The target is human RNA-binding protein 12 (RBM12).

Target sequence: FCVYLKGLPFEAENKHVIDFFKKLDIVEDSIYIAYGPNGKATGEGFVEFRNEADYKAALCRHKQYMGNRFIQVHPITK

Starting antibody Fv, heavy (H:) and light (L:) chains, each numbered sequentially: VH: QVQLVQSGAEVKKPGASVKVSCKASGYTFTSYYMNWVRQAPRQGLEWMGMIQPSEGETRLNQKFKDRVTMTRDTSTSTVYMELSSLRSEDTAVYYCARSTWDTGSYYFDYWGQGTLVTVSS VL: DIVMTQTPLSLSVTPGQPASISCRSSESLLYTDGETYFYWYLHKPGQPPQLLIYEVSNRFSGVPDRFSGSGSGTDFTLKISRVEAEDVGVYYCMQSIELPYTFGGGTKVEIK

Backbone model:
Amino acid sequence: FCVYLKGLPFEAENKHVIDFFKKLDIVEDSIYIAYGPNGKATGEGFVEFRNEADYKAALCRHKQYMGNRFIQVHPITK
Amino acid sequence: QVQLVQSGAEVKKPGASVKVSCKASGYTFTSYYMNWVRQAPRQGLEWMGMIQPSEGETRLNQKFKDRVTMTRDTSTSTVYMELSSLRSEDTAVYYCARSTWDTGSYYFDYWGQGTLVTVSS
Amino acid sequence: DIVMTQTPLSLSVTPGQPASISCRSSESLLYTDGETYFYWYLHKPGQPPQLLIYEVSNRFSGVPDRFSGSGSGTDFTLKISRVEAEDVGVYYCMQSIELPYTFGGGTKVEIK
Repeated sequence: FCVYLKGLPFEAENKHVIDFFKKLDIVEDSIYIAYGPNGKATGEGFVEFRNEADYKAALCRHKQYMGNRFIQVHPITK
Repeated sequence: QVQLVQSGAEVKKPGASVKVSCKASGYTFTSYYMNWVRQAPRQGLEWMGMIQPSEGETRLNQKFKDRVTMTRDTSTSTVYMELSSLRSEDTAVYYCARSTWDTGSYYFDYWGQGTLVTVSS
Repeated sequence: DIVMTQTPLSLSVTPGQPASISCRSSESLLYTDGETYFYWYLHKPGQPPQLLIYEVSNRFSGVPDRFSGSGSGTDFTLKISRVEAEDVGVYYCMQSIELPYTFGGGTKVEIK
């Protein structure tokens, strides 16, 4: 039960992802924030949820705010 | 039809507080942000903050963070904005305005009629 | 905070003539979803503000087709092809890409 994150603030850290998904049962060790070759965040990431109910709730947080900018939450296709 | 109906005009002294209400009807109250925007005489529009009515989470303009409180009552579909430690420069018309979030666009499609708050000694 | 700068501050227009209002943002309003979070509002005397244009160029429901929006990135324009008496008021641009939401200083449109 994984989601893809887009539009993350450049300063985003694992704690910001945890807070964004507060009250949902996330797999904290699964949090990934992508960095480019210059060491700066690309604005992308992903995170896993322990159950389907929290995964569906996470998708409903699409376009909600992390800090002063909203972020995108998408289902992962493999 | 969407309606946003605000409480009546208020006259306050410096240092007091004011609480303005905005009652929503004609839509699912918990599905939209409610924003507060003010306009002082001969000035432009200023966004004060917003509340997500389903959970009561607020996002406040830092300019007002220590003086403004936004709350809601889902049973009456009403949002409240309280501004404390009033100054003469807080004299303004205060509007509530609804914004969409589930369509991915954050604009104010419906506005309340406005509430004049006058702060004078 | 993103600063929104409108020009001109006021316009006096002969009925039936065109009008043009510019707005510049201090930062790009283009988001990673490909949308641009820029809007125009009209504040008519005695009424609350009303939405005219959303996402740069889309007319909101009930807005006459004499209103058109254009622009990209940081530079935006509202055009009124033929100004009518009911178009009098103060026009505001706004951005919603970043909190706090910010408005332009306004452009007062009058009939001469």

Nothing here is measured; structures and outcomes alike are computed predictions.

Annotation for the binder: H:T103S leaves its predicted binding about the same. In CDR-H3, H:T103 has no lasting contact, while the serine hydrogen-bonds through its backbone to target K63 (target residues carry no prefix). H:E55 also gains a salt bridge with K23, and H:W101 settles against Q64. These additions bring no clear advantage, so the start remains the running best.

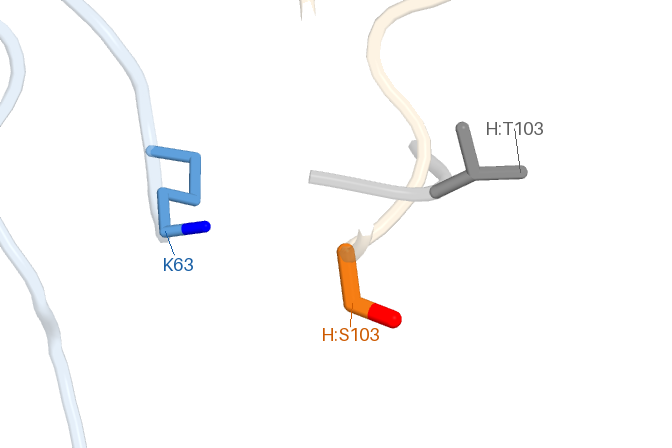
H:T103S beside target K63, with the old side chain gray, the new one orange and the target blue. The close-ups each come from a single predicted structure, whose polar contacts are dashed; the description keeps to bonds found in a majority of the models.

Quick pass on H:Q52W with H:T100Y: the pair seems to hurt predicted binding badly. Beforehand, H:Q52 in CDR-H2 only grazes Q64, and H:T100 in CDR-H3 has no stable target partner. Afterward, the binder cannot be placed reliably. The bulky aromatics may crowd the loops, though neither can be blamed alone. Both are dropped.

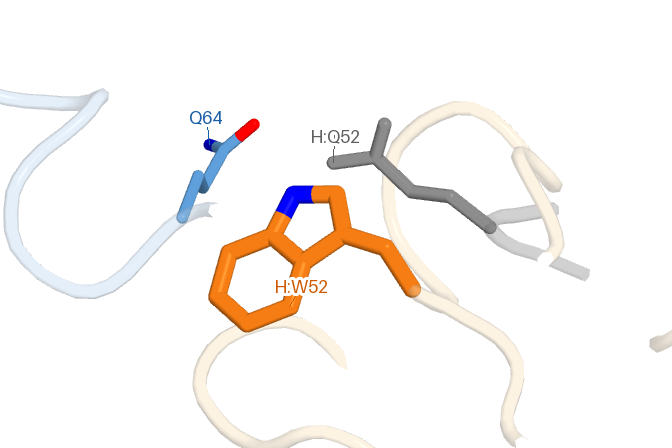
H:Q52W with target Q64.

H:E57Y with H:T100Y appears detrimental to modelled binding. H:E57 in CDR-H2 merely brushes K22, whereas its tyrosine replacement rests on Q64 and hydrogen-bonds to the Y65 backbone. H:Y100 finds no steady partner. The binder shifts, making hydrogen bonds from H:Y33 to the K63 backbone and from H:Q52 and H:E55 to Q64. It gives up the H:R59 bond to the Y65 backbone, the L:E27 salt bridge with R69 and L:Y31 packing on Q72. The original arrangement is apparently worth more, and the start is retained.

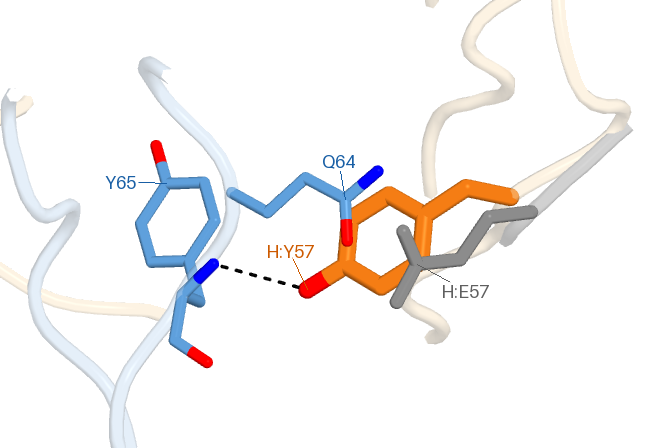
H:E57Y with target Q64 and Y65, the old binder laid onto the new pose.

H:G56D with L:E55L makes the binder engage the target better in the prediction. Neither position, in CDR-H2 and CDR-L2 respectively, holds a target contact before or after. Elsewhere, L:Y101 now packs against Y65, its hydrogen-bond partner in the starting design. The effect may be indirect and cannot be assigned to either replacement. This variant becomes the running best.

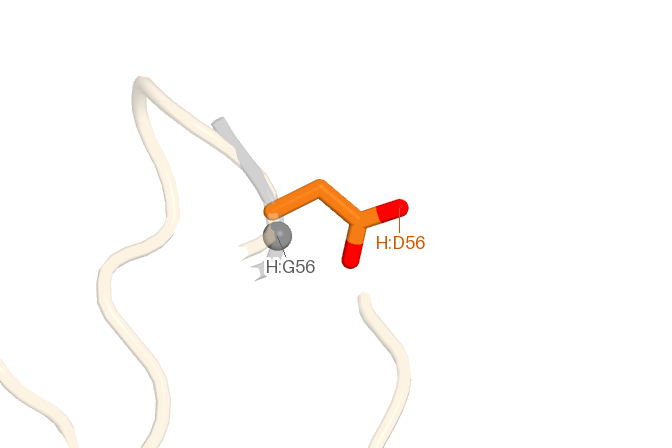
The H:G56D site in CDR-H2.

A quick pass on H:T100G and H:S105T, together with the reversions H:D56G and L:L55E, suggests that the set helps predicted binding. None of these positions contacts the target steadily in either form. H:W101 gains a hydrogen bond to Q64, while L:Y101 packing on Y65 and a salt bridge from H:E57 to K22 disappear. The CDR-H3 replacements may help the loop present its tryptophan, but their contributions are not separated. The new running best is the start plus H:T100G and H:S105T.

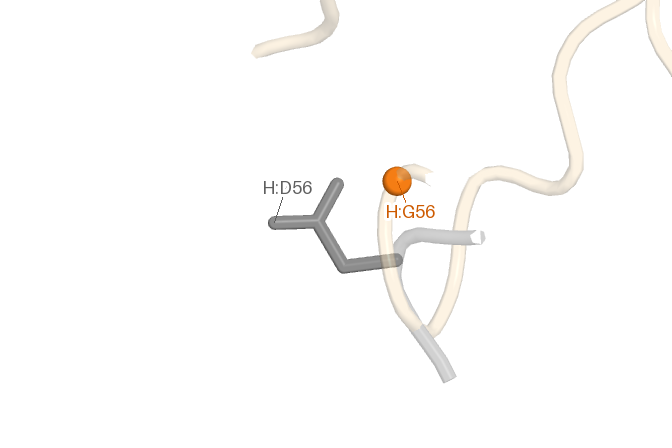
The H:D56G site in CDR-H2.

L:F60A appears inconsequential for computed binding. Neither the phenylalanine nor the alanine at this CDR-L2 position engages the target, which probably explains why the ring is dispensable. The H:G104 backbone gains a hydrogen bond to K63 and L:E27 a salt bridge with R69, while L:T32 loses its packing on K6 and L:I97 its packing on R69. The running best stands.

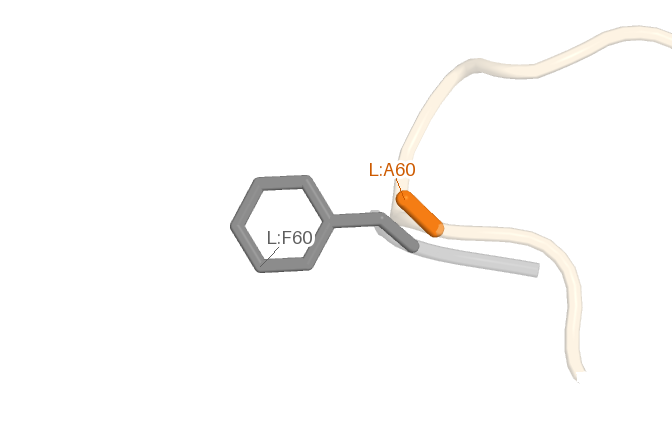
The L:F60A site in CDR-L2.

Annotation for H:W101S with H:Y106V: the binder is predicted to bind far worse. In the running best, H:W101 lies against Q64 and hydrogen-bonds to it through both backbone and side chain. H:Y106 bonds to the K63 backbone and packs against Y65 and F70. With serine and valine in CDR-H3, no dependable pose emerges. Losing broad aromatic surfaces that also offer hydrogen bonds is a likely cause, although the pair does not reveal which matters more. Both aromatics stay.

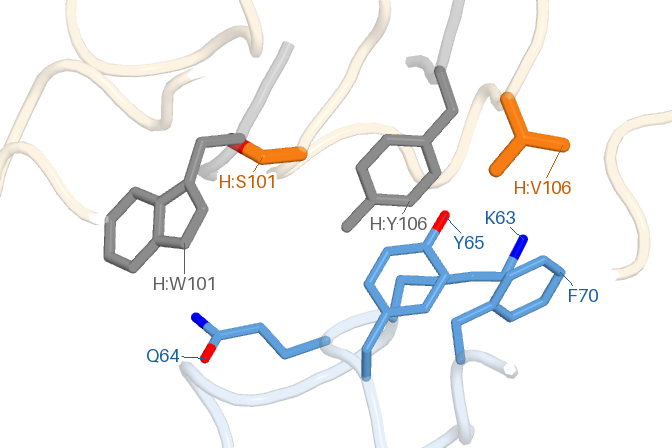
H:W101S and H:Y106V with target K63, Q64, Y65 and F70.

Quick pass on H:T105E with L:V56G: seems binding-neutral in the model. These CDR-H3 and CDR-L2 positions lack persistent target contacts before and after, so the added carboxylate has no salt bridge across the interface. The H:G104 backbone bond to K63 appears, and L:T32 packing on K6 goes. Neither replacement is kept.

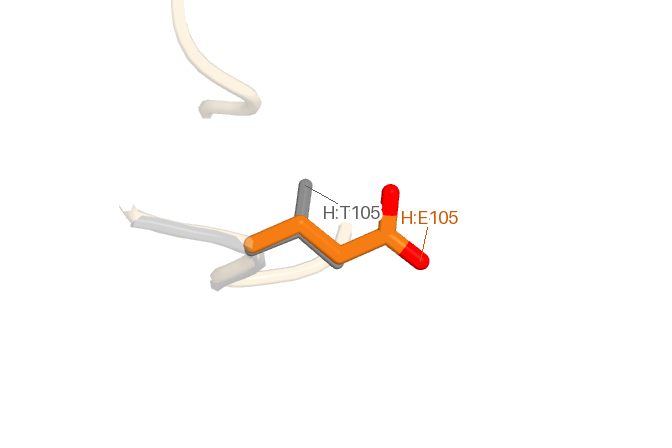
The H:T105E site in CDR-H3.

H:Q52H with H:T105S appears to weaken predicted binding. H:Q52 has no steady contact in the running best, and histidine only skims Q64. Position H:105 stays unengaged. H:W101 loses its side-chain hydrogen bond to Q64, and L:T32 its packing on K6. The imidazole might disturb the surroundings of Q64, or serine might support the loop less well. The running best is unchanged.

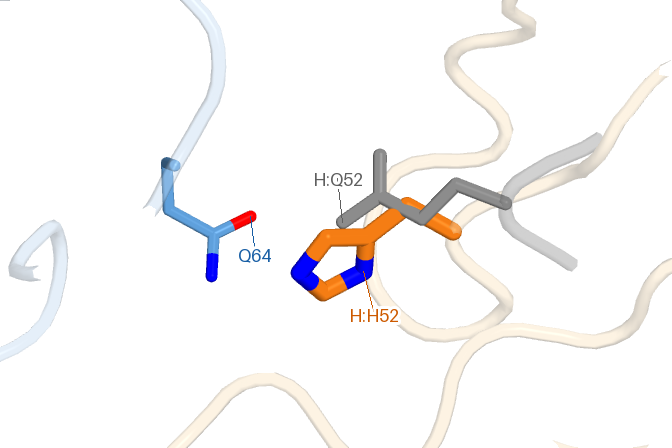
H:Q52H with target Q64.

With H:G100R and L:F60A, the binder is expected to bind much as before. Neither site has a stable target contact, with old or new side chains. H:W101 loses its hydrogen bonds to Q64 and L:T32 its packing on K6, while the H:G104 backbone bonds to K63. Losing the Q64 bonds therefore does not always carry a net cost. Arginine's acceptance also argues against a simple size limit at H:100. The variant is set aside.

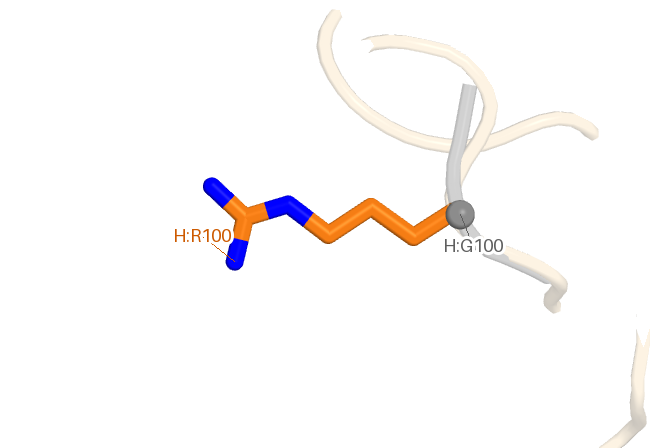
The H:G100R site in CDR-H3.

Quick pass on H:T105D with L:E55L: seems to help predicted binding slightly. Both positions remain without firm target contacts. At K63, the H:G104 backbone bond appears and the L:D33 salt bridge is lost. That backbone bond also turns up in neutral variants, so the contacts do not explain the gain. L:E55L has now featured in two favorable pairs, but never alone. Both replacements enter the running best.

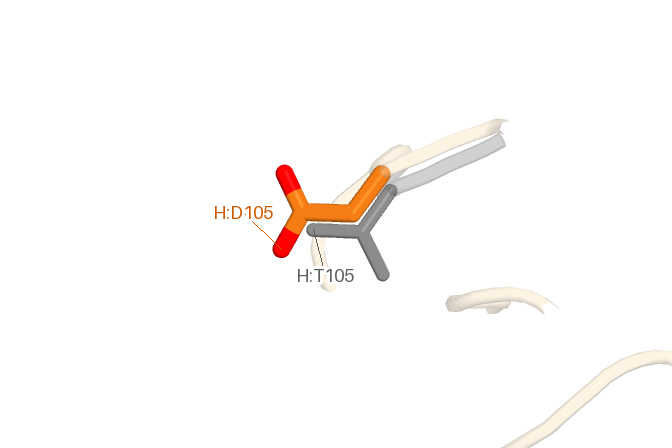
The H:T105D site in CDR-H3.

H:L60Y with L:G34D appears to matter little for modelled binding. H:60 is in the framework and L:34 in CDR-L1. Neither holds on to the target before or after, and contacts elsewhere are unchanged. The running best carries on without them.

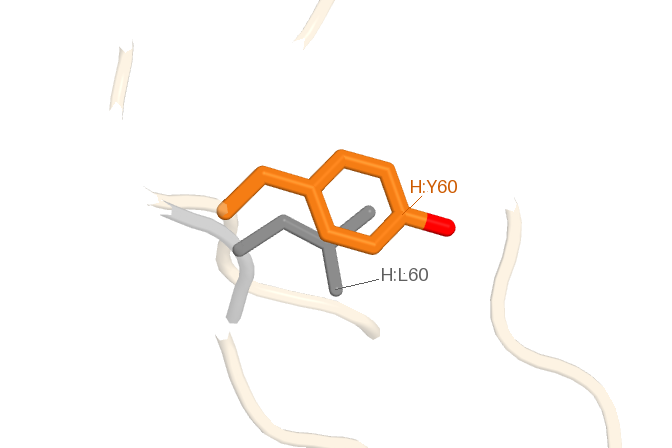
The H:L60Y site in the framework.

Annotation for the binder: H:W101T with L:S96I makes its predicted binding worse. Tryptophan packs on Q64 and bonds to it through the backbone, whereas threonine scarcely reaches it. In CDR-L3, L:S96 grazes F70, and isoleucine only brushes Y65 and F70. H:Y33 gains a hydrogen bond to Q64, the L:D33 salt bridge with K63 returns, and L:Y101 packs on Y65. The H:G104 bond to K63 and L:I97 packing on R69 are lost. Both variants that shrink H:W101 fare poorly, suggesting that the indole matters, though each carries another replacement. The pair is discarded.

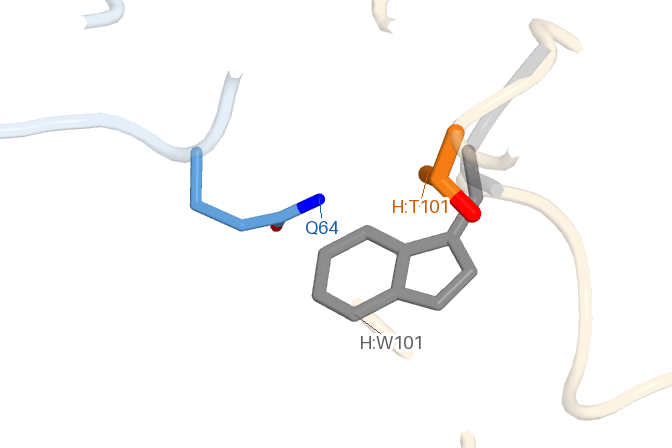
H:W101T with target Q64.

Quick pass on L:V56G alone: seems neutral for computed binding. Neither valine nor glycine keeps a target contact from this CDR-L2 position. L:E27 gains a salt bridge with R69, while packing of L:Y31 on G7 and of L:I97 on R69 lapses. The replacement is not carried forward.

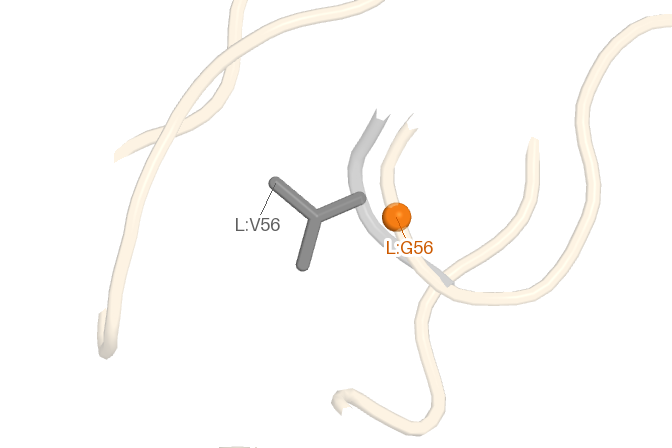
The L:V56G site in CDR-L2.

The overall best carries H:T100G, H:S105D and L:E55L. It is predicted to bind far better than the start, with moderate confidence in the modelled interface. None of these residues contacts the target steadily, so any benefit from them is presumably indirect.

Final sequence: VH: QVQLVQSGAEVKKPGASVKVSCKASGYTFTSYYMNWVRQAPRQGLEWMGMIQPSEGETRLNQKFKDRVTMTRDTSTSTVYMELSSLRSEDTAVYYCARSGWDTGDYYFDYWGQGTLVTVSS VL: DIVMTQTPLSLSVTPGQPASISCRSSESLLYTDGETYFYWYLHKPGQPPQLLIYLVSNRFSGVPDRFSGSGSGTDFTLKISRVEAEDVGVYYCMQSIELPYTFGGGTKVEIK

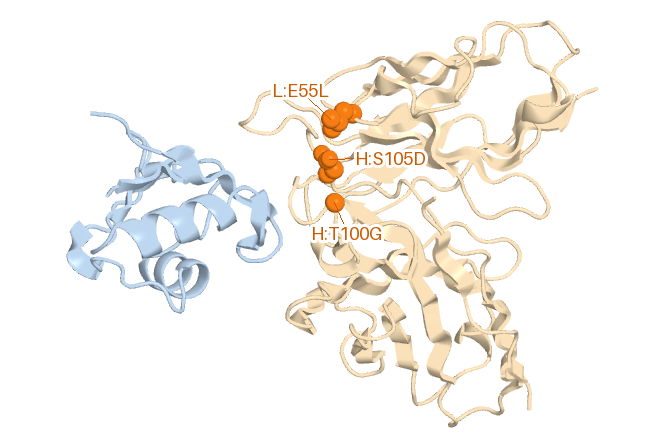
The final complex, target pale blue and binder pale orange, with side chains that differ from the start as orange spheres.

The predictions favor aromatic and hydrophobic cover for the target strand residues Y65 and F70, together with hydrogen bonds to the nearby backbone. H:Y106 spans both rings and bonds to the K63 backbone. H:M50, H:R59 and L:L99 pack on Y65, which L:Y101 hydrogen-bonds, while L:Y31 and L:Y37 cover F70. H:R59 bonds to the backbone of Y65 and G67, L:L99 to that of N68, and L:Y31 to that of F70. Around this core, the large H:W101 ring meets Q64, H:G104 and L:Y37 bond to K63, and polar L:T32 reaches K6 and Q72. Acidic L:E98 pairs with R69, against which L:I97 packs. Most of these positions are never varied, so their preferences are inferred from the structure.

The models favor keeping H:W101 and H:Y106 and tuning residues outside direct contact, with glycine at H:100, aspartate at H:105 and leucine at L:55 the best combination tried. They disfavor the variants that shrink those aromatics or put rings at H:52, H:57 or H:100, although all of that evidence comes from paired replacements. Extra contacts alone do not promise better predicted binding, particularly when they come with a shifted pose.